Substitutions in a nanobody against a dATP/dGTP diphosphohydrolase domain

The target was a dATP/dGTP diphosphohydrolase N-terminal domain-containing protein.

Target sequence: MSLVFAGSYSEITPDQYATPEASLEGRKVGKLPMNLVVEGFPRLKRELARMMQWAAEVKGYLPHDWKKMTVEQFKEAQHRHESKRLLDGPLDDESNLMHLVHEAFNAMAAAEVALTEEAGPR

Starting nanobody, numbered sequentially along the chain: QLQLVESGGGLVQAGGSMRLSCAASGSISIDLMGWHRQAPGKQRELVAAIFIDSTNYDDSVKGRFTISRDNTKNTVYLQMNSLKVEDTAVYYCARNEGGFPSGKYYWGQGTQVTVSS

Structure prediction before any mutation:
């Protein structure tokens, strides 16, 4: 997959097999609980979407600009928003979004870029 | 305020090399600096970025282009090797002091790079 469904085949895949696969009861233990991530942050995800809209419509960024920036720059930006939150209050005066939302984005972007640079299996 | 002036562009044959320079009127030592390019009919895209000693590149130029900086001259460089016709574009130096998306780019006027086959 990536993608699933895939409801009819050609996948198949196939089919075949059968197999003599022994029952795999309990084997679900290794499956990552993606739903906890997808469902766990609904309010934050909405605010991140507002940030992306602001970035495109007001600041003029293109969708891929941030992916070519650096881990260290994102960490520096994260620290700047933290400082402003502690000194000046909870909302960023340009975006009108919480500094905590900016901090979260910058942490996520730093991690995404770092993971991309490693290029290895996780 | 801060002015950025690019130089070093021109005409070069495919396979050749070229070095672009971006002179800043003030310190750039703690800023995110980058090179963007815009080919005819396409959107501007970031191709290389440097923050302090950390760098990143678009996949299409990785291994061929190198961004570097000389803080004593307030200058950023883009060394472009193994140039391809697809690298033909106007190249812009950019400064971003707040990061995505809070920061704003400050742009130079651009320098044309034309790669002929």
């Amino acid at each position: 997959m990536s993608l699933v469904f895939a409801g009819s085949y050609s996948e198949i895949t196939p089919d075949q097999y059968a197999t003599p696969e022994a029952s795999l009861e309990g084997r679900k233990v290794g499956k990552l609980p993606m739903n906890l991530v997808v469902e766990g942050f609904p309010r934050l995800k909405r605010e991140l979407a507002r940030m992306m809209q602001w970035a495109a419509e007001v600041k003029g960024y293109l969708p891929h600009d941030w992916k070519k920036m650096t881990v260290e720059q994102f960490k520096e930006a994260q620290h700047r928003h933290e400082s402003k939150r502690l000194l000046d209050g909870p909302l960023d005066d340009e975006s009108n979004l919480m500094h905590l939302v900016h901090e979260a984005f910058n942490a996520m972007a730093a991690a995404e870029v770092a993971l991309t640079e490693e290029a290895g299996p996780r | 305020q801060l002015q950025l002036v690019e130089s070093g562009g021109g005409l070069v044959q495919a396979g050749g090399s070229m070095r672009l320079s971006c002179a800043a009127s003030g310190s750039i030592s703690i800023d995110l600096m980058g090179w963007h390019r815009q080919a005819p009919g396409k959107q501007r895209e970031l191709v290389a970025a440097i923050f302090i000693d950390s760098t990143n590149y678009d996949d299409s130029v990785k291994g061929r282009f190198t961004i570097s900086r000389d803080n004593t001259k307030n200058t950023v460089y883009l060394q472009m090797n193994s140039l391809k016709v697809e690298d033909t574009a106007v190249y812009y130096c950019a400064r971003n002091e707040g990061g995505f998306p809070s920061g704003k780019y400050y742009w130079g006027q651009g320098t044309q790079v034309t790669v002929s086959s």

All structures and effects on binding were computed rather than measured, and are at best reasonable estimates.

(1) The mutant combining binder tyrosine 57 to phenylalanine in CDR2 and phenylalanine 100 to tyrosine in CDR3 was predicted to perform far better than the starting design. Residue 57 only grazed target Lys68 in either form. Tyr100 kept an aromatic ring against target Ala55, Tyr61, Trp66, Met69 and Phe105, a largely hydrophobic pocket, but no longer touched Met52, and binder Pro101 lost its packing on target Tyr61. These contacts did not explain the gain, and neither substitution could be credited alone. Both were carried forward in the current lead.

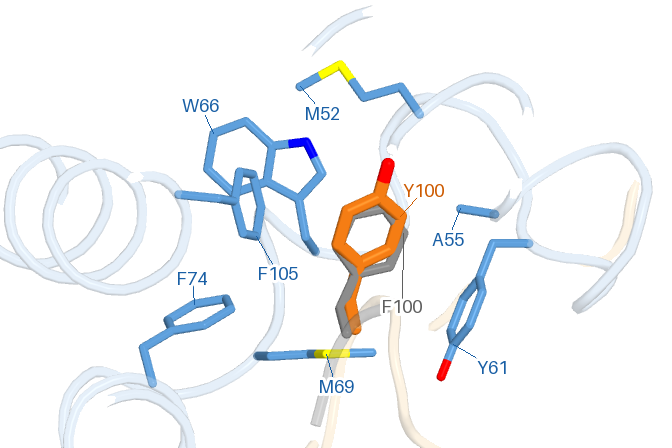
Phenylalanine 100 to tyrosine, with the old side chain gray, the new one orange and target residues, including Tyr61, Trp66 and Phe105, blue. Here and below, any dashes link polar atoms that lie close in one sampled model; the text goes by what most predictions agree on, which may be fewer bonds.

(2) When phenylalanine 51 to glutamine was introduced in CDR2, the prediction was a severe impairment of binding relative to the current lead. Phe51 had rested on Glu72, Gln73 and Glu76 of a target helix, whereas Gln51 met target Tyr61 instead. A broad ring probably covered the aliphatic parts of those polar side chains better than a flexible amide could.

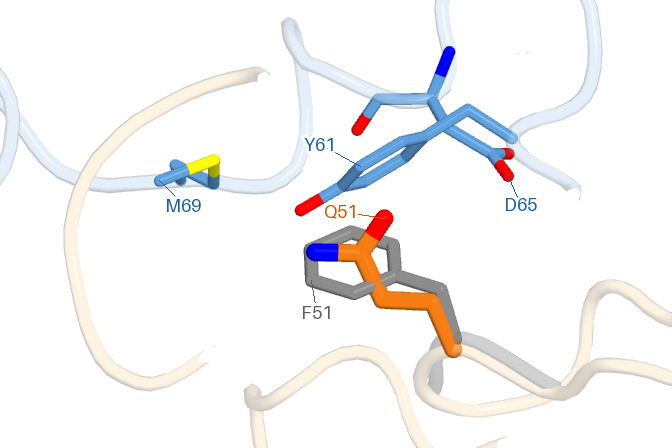
Phenylalanine 51 to glutamine near target Tyr61, Asp65 and Met69, with the old binder laid onto the new pose.

(3) As a result of leucine 32 to proline in CDR1 and tyrosine 100 to phenylalanine, predicted affinity fell sharply. Leu32 had packed against target Met69 and Gln73, while Pro32 touched target Tyr61. Phe100 stayed in the pocket and regained target Met52. Proline's short reach and constrained backbone may have been costly, but its effect could not be separated from the reversion at position 100.

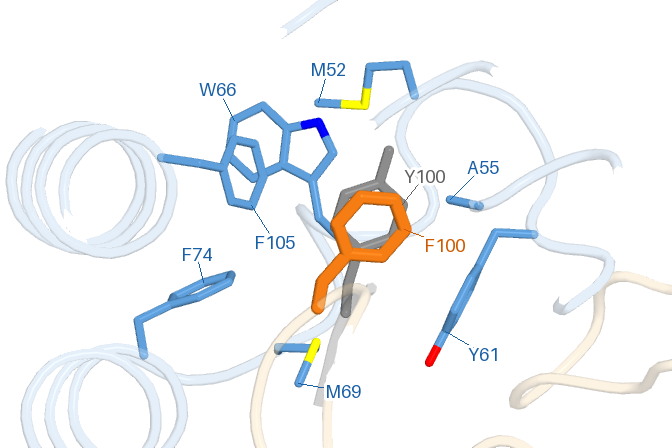
Tyrosine 100 to phenylalanine among target Met52, Tyr61, Trp66, Met69 and Phe105.

(4) Against the current lead, serine 102 to aspartate in CDR3 was predicted to make the nanobody a better binder. Asp102 preserved the backbone hydrogen bond to target Lys59 and added a salt bridge with target Arg80, along with hydrogen bonding and packing to His81. Binder Gln43 also reached target Leu62. A short, negatively charged side chain appeared to complement the basic patch around Arg80, and the mutant became the current lead.

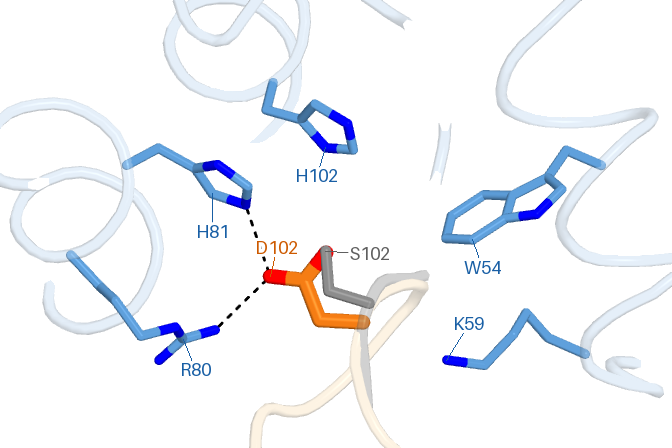
Serine 102 to aspartate beside target Lys59, Arg80 and His81.

(5) The mutant with leucine 32 to proline and, in CDR2, asparagine 56 to serine was predicted to perform far worse than the current lead. Asn56 had hydrogen-bonded to the target backbone at Lys67 and Met69 and lain against Lys68. In a shifted pose, Ser56 instead engaged target Gly60 and Leu62, while Pro32 met target Tyr61. Serine may have been too short to hold the original bonds, although the proline could also have displaced the binder.

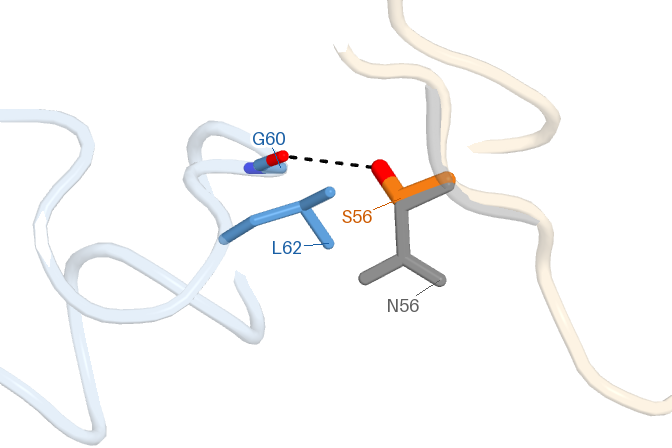
Asparagine 56 to serine near target Gly60 and Leu62, with the old binder laid onto the new pose.

(6) With isoleucine 50 to valine in CDR2 and tyrosine 100 to tryptophan introduced, the computed verdict was impaired binding. Residue 50 remained in marginal contact with target Thr70. Trp100 kept the tyrosine's partners and extended to target Met51 and Met52, so wider contact did not ensure a better result. The bulkier indole may have fitted less comfortably, but the contacts did not establish a cause.

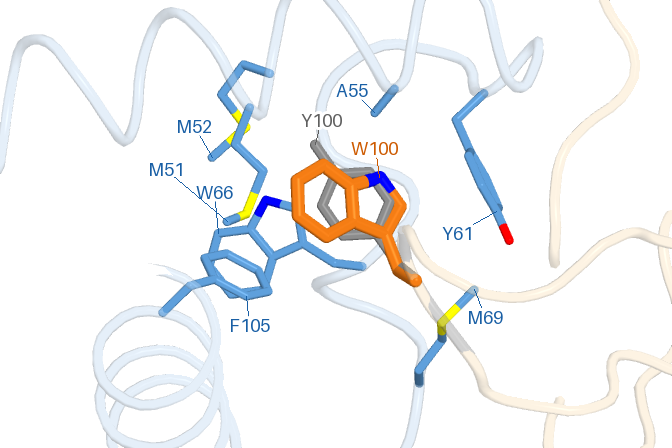
Tyrosine 100 to tryptophan among target Met51, Met52, Tyr61, Trp66 and Phe105.

(7) Following asparagine 96 to aspartate and tyrosine 100 to phenylalanine, both in CDR3, modelled affinity decreased. Asp96 still hydrogen-bonded to target Tyr61 and gained a salt bridge with Lys59, but it lay close to the like-charged target Glu94. Phe100 remained in the pocket as the pose shifted and binder Leu32 left target Met69 and Gln73. Repulsion and displacement may have outweighed the new ion pair, with the loss of the tyrosine hydroxyl possibly contributing.

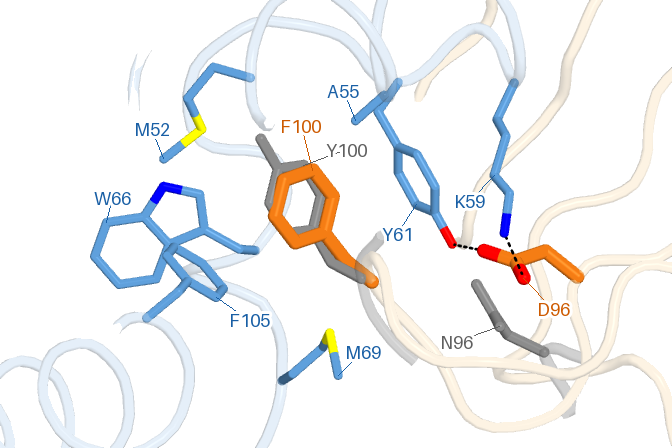
Asparagine 96 to aspartate and tyrosine 100 to phenylalanine, with target Lys59, Tyr61, Trp66 and Phe105.

(8) Relative to the current lead, leucine 32 to asparagine with tyrosine 100 to phenylalanine was predicted to leave a much poorer binder. Asn32 exchanged the leucine's packing on target Met69 and Gln73 for contact with Tyr61 and a hydrogen bond to the Lys59 backbone. Phe100 held the pocket, but the pose moved, separating binder Leu46 from target Lys68 and binder Phe51 from target Glu72. This was consistent with a need for leucine's nonpolar reach, though position 32 was not changed alone.

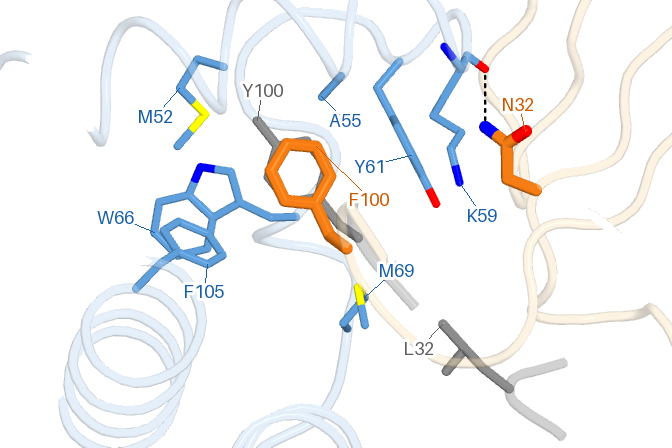
Leucine 32 to asparagine and tyrosine 100 to phenylalanine, with target Lys59, Tyr61, Trp66 and Met69.

(9) The mutant carrying asparagine 96 to leucine and tyrosine 100 to phenylalanine was expected to perform far worse than the current lead. Leu96 packed against target Tyr61 and Met69, but its side chain could not form the hydrogen bond to Tyr61. Phe100 added target Met52 and Phe74, while binder Ser54 and Gly98 lost hydrogen bonds to target Thr70 and Gln73, respectively. The extra hydrophobic contact apparently did not compensate for the polar interactions removed.

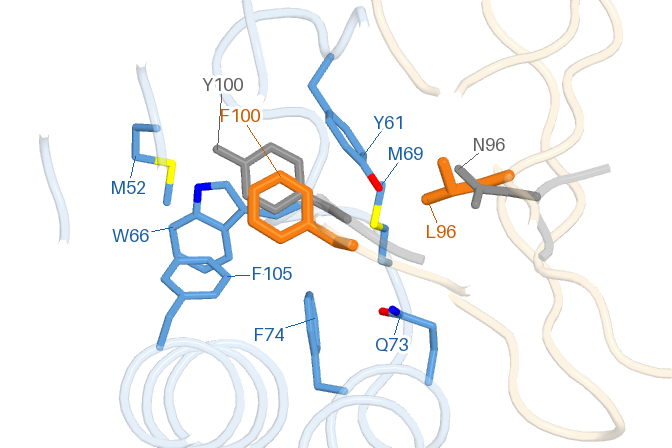
Asparagine 96 to leucine and tyrosine 100 to phenylalanine, with target Met52, Tyr61, Met69 and Phe74.

(10) When aspartate 58 to threonine was introduced in CDR2, a large impairment of binding was predicted. Asp58 had packed against target Lys68 and formed a salt bridge with it, whereas Thr58 found no stable partner. The pose shifted, drawing binder Leu32 from target Met69 and Gln73 to Lys59 and Tyr61. Because this substitution stood alone, it suggested that the charge pair helped hold the nanobody in register.

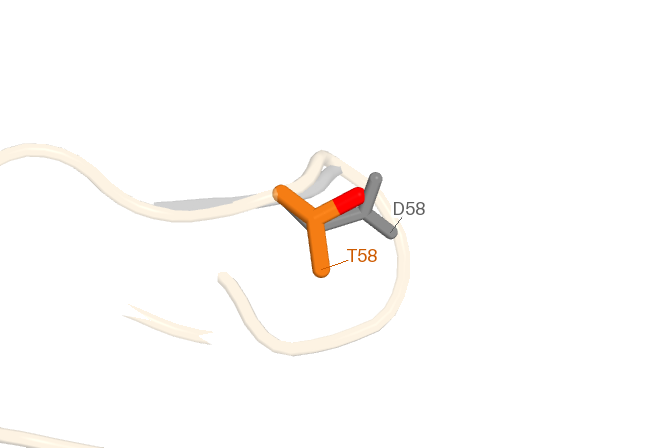
Aspartate 58 to threonine, with the old binder laid onto the new pose and no target residue close enough to be drawn.

(11) As a result of isoleucine 52 to asparagine in CDR2 and tyrosine 105 to tryptophan in CDR3, predicted affinity increased. Ile52 had made no lasting contact, but Asn52 hydrogen-bonded to target Glu72. Binder Trp105 retained target Tyr61 and, with its larger ring system, also reached Met69. Framework Leu46 gained a backbone hydrogen bond to target Lys68 and packing on Met69, although binder Ser54 lost its bond to target Thr70. Either substitution could have supplied the benefit, and both entered the current lead.

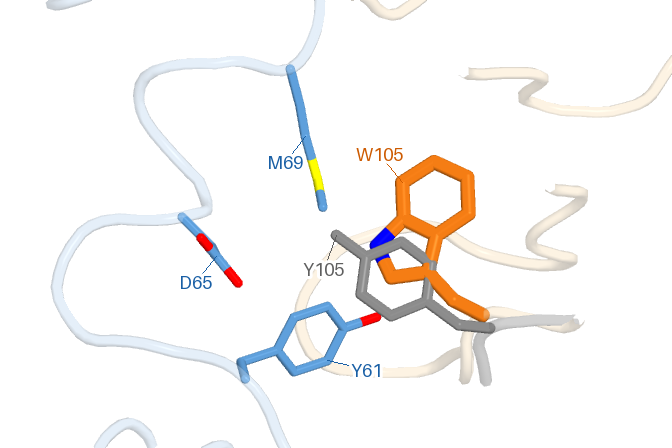
Tyrosine 105 to tryptophan beside target Tyr61, Asp65 and Met69.

(12) Against the current lead, phenylalanine 51 to tyrosine with asparagine 56 to leucine was predicted to give a poorer binder. Tyr51 stayed on target Glu72 and Gln73, trading Glu76 for Thr70. Leu56 touched target Lys68 and Glu117 but gave up the hydrogen bonds to the Lys67 and Met69 backbone, and binder Asp58 ceased to pack against target Lys68. That stretch of target backbone probably needed a polar partner, which leucine could not provide.

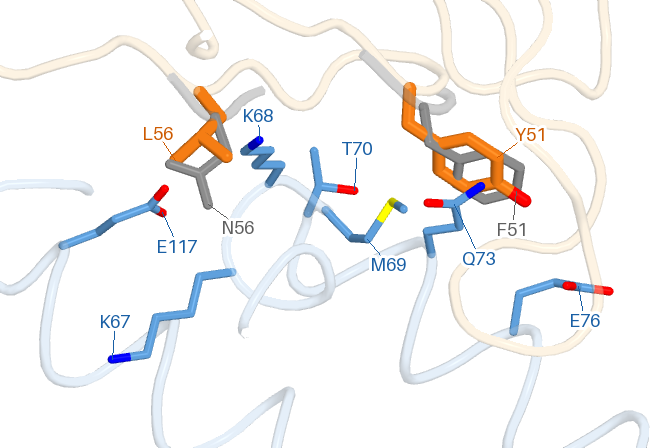
Phenylalanine 51 to tyrosine and asparagine 56 to leucine, with target Lys67, Lys68, Met69, Gln73 and Glu117.

(13) The asparagine 52 to histidine mutant was predicted to perform on par with the current lead. His52 lost the hydrogen bond to target Glu72 and formed no persistent contact in its place. That bond therefore seemed dispensable, which hinted, without proving it, that Trp105 had mattered more in mutant 11. Asn52 was retained.

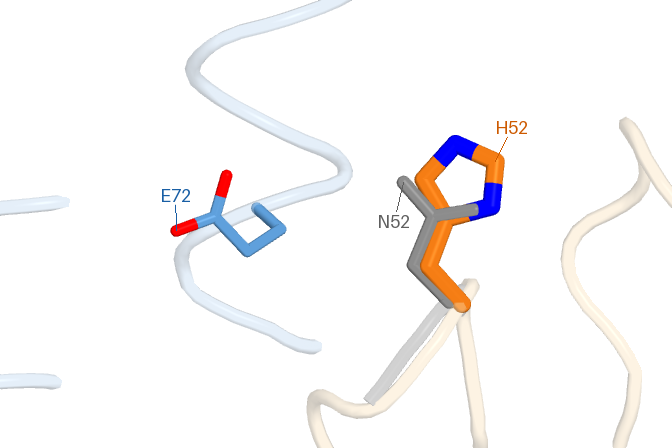
Asparagine 52 to histidine near target Glu72.

(14) With phenylalanine 51 to tyrosine introduced alone, the computed verdict was essentially no change in binding. The ring still lay on target Glu72, Gln73 and Glu76 and additionally touched Thr70. The site thus appeared to accept either aromatic residue, pointing to Leu56 as the likelier liability in mutant 12. The current lead kept Phe51.

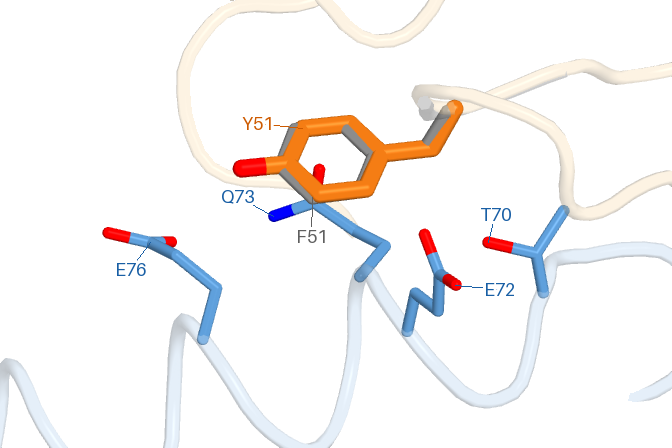
Phenylalanine 51 to tyrosine beside target Thr70, Glu72, Gln73 and Glu76.

(15) After tyrosine 100 to valine and proline 101 to tryptophan in CDR3, expected affinity dropped steeply. Tyr100 had occupied the pocket, while Pro101 had rested on target Met51, Trp54 and Ala55 and made a backbone hydrogen bond to Lys59. The mutant could not be placed reliably on the target, so its contacts were uncertain. Removing both the aromatic anchor and the proline's rigidity plausibly disrupted the loop.

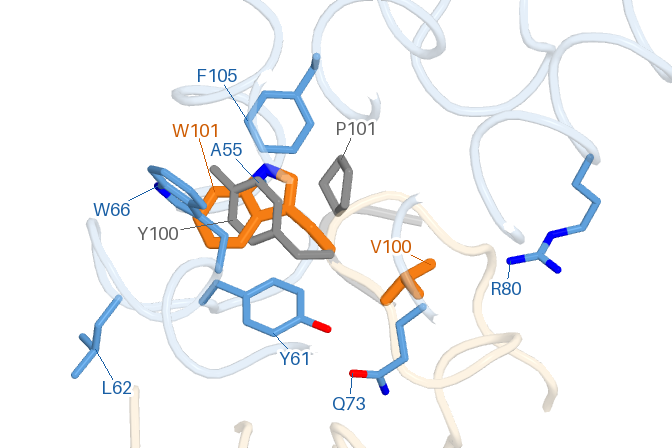
Tyrosine 100 to valine and proline 101 to tryptophan, with target Ala55, Tyr61, Trp66 and Arg80.

(16) Compared with the current lead, tyrosine 100 to methionine with proline 101 to tyrosine was predicted to leave a far poorer binder. The nanobody adopted a different pose, with Met100 against target Ala77 and Arg80 and Tyr101 in the pocket formed by target Tyr61, Trp66, Met69 and Phe105. The pocket again took an aromatic ring, but supplying it from the neighboring position seemingly cost the original arrangement.

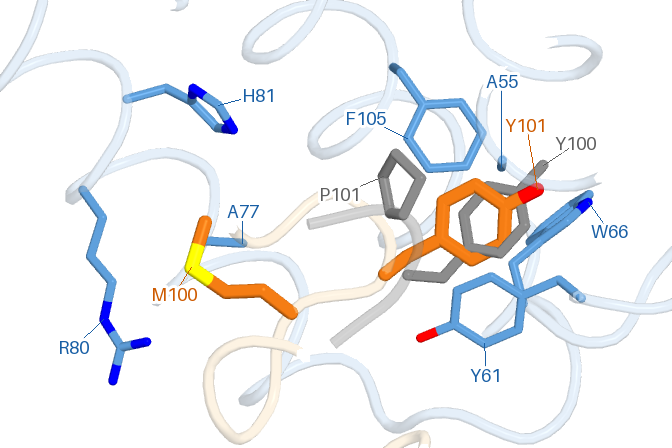
Tyrosine 100 to methionine and proline 101 to tyrosine, with target Tyr61, Trp66, Ala77, Arg80 and Phe105.

(17) The isoleucine 50 to leucine mutant was modelled as performing about as well as the current lead. Both isomers merely brushed target Thr70, so the exchange presumably altered little at the interface. It was not carried forward.

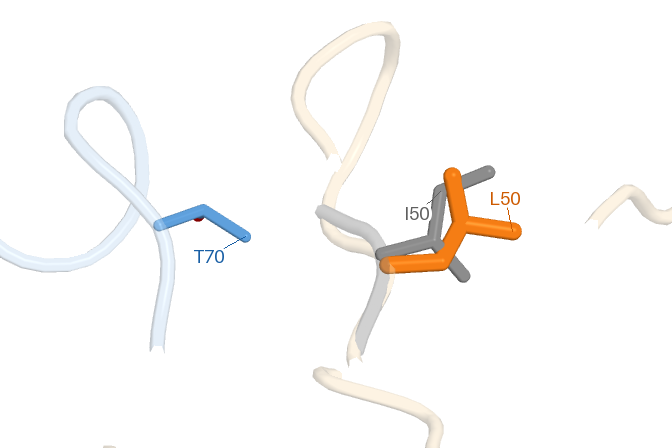
Isoleucine 50 to leucine near target Thr70.

(18) When tyrosine 100 to methionine was introduced alone, the prediction was impaired binding. Met100 kept target Tyr61, Trp66 and Met69 and added Asp65, but lost Ala55 and Phe105. Binder Gly98, Gly99 and Pro101 also lost backbone hydrogen bonds to target Gln73, Tyr61 and Lys59, respectively. A flexible chain apparently filled the pocket and braced the loop less well than a ring. The larger decline in mutant 16 suggested that replacing Pro101 had carried an additional cost.

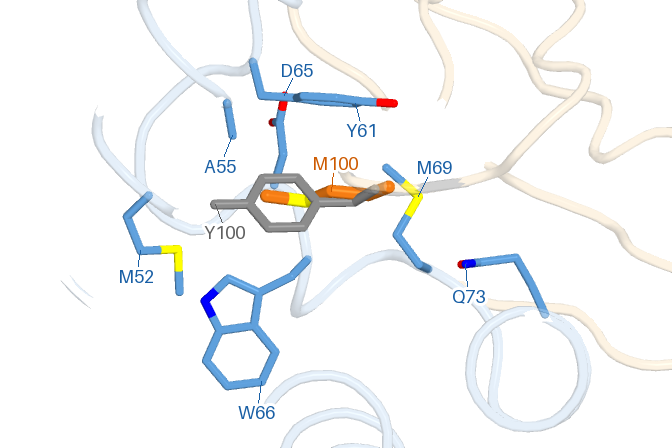
Tyrosine 100 to methionine among target Ala55, Tyr61, Asp65, Trp66 and Met69.

The best design overall was mutant 11, which had a confidently modelled interface and was predicted to bind far better than the starting nanobody. It carried isoleucine 52 to asparagine, tyrosine 57 to phenylalanine, phenylalanine 100 to tyrosine, serine 102 to aspartate and tyrosine 105 to tryptophan.

Final sequence: QLQLVESGGGLVQAGGSMRLSCAASGSISIDLMGWHRQAPGKQRELVAAIFNDSTNFDDSVKGRFTISRDNTKNTVYLQMNSLKVEDTAVYYCARNEGGYPDGKWYWGQGTQVTVSS

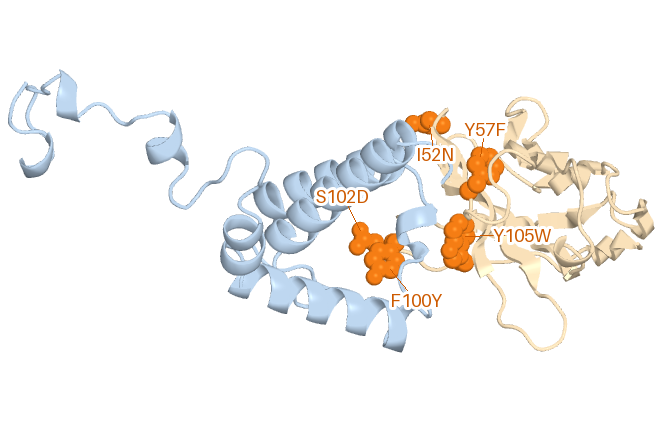
The whole final complex, with the target pale blue, the binder pale orange and side chains that differ from the start as orange spheres.

Taken together, the predictions favored a CDR3 that placed an aromatic ring from position 100 in the target pocket of Ala55, Tyr61, Trp66, Met69 and Phe105, with proline beside it at 101. Tyrosine occupied position 100 in the best designs, although its advantage over phenylalanine or tryptophan was never isolated. The clearest individual gain was aspartate at 102, facing target Arg80 and His81. A neutral amide at 96, bonded to target Tyr61, and tryptophan at 105, spanning target Tyr61 and Met69, were favored on the evidence of paired substitutions.

Outside CDR3, the predictions favored an aromatic residue at 51 against the target helix bearing Glu72 and Gln73, and aspartate at 58 for target Lys68. Paired substitutions also supported asparagine at 56 for the target backbone and leucine at 32 for target Met69 and Gln73. Binder positions 50 and 52 tolerated the single changes tried. The changes to avoid were removing the ring at 51 or 100, removing the charge at 58 and, less certainly, replacing Leu32 or Pro101 or trading the hydrogen bonds at 56 and 96 for hydrophobic bulk.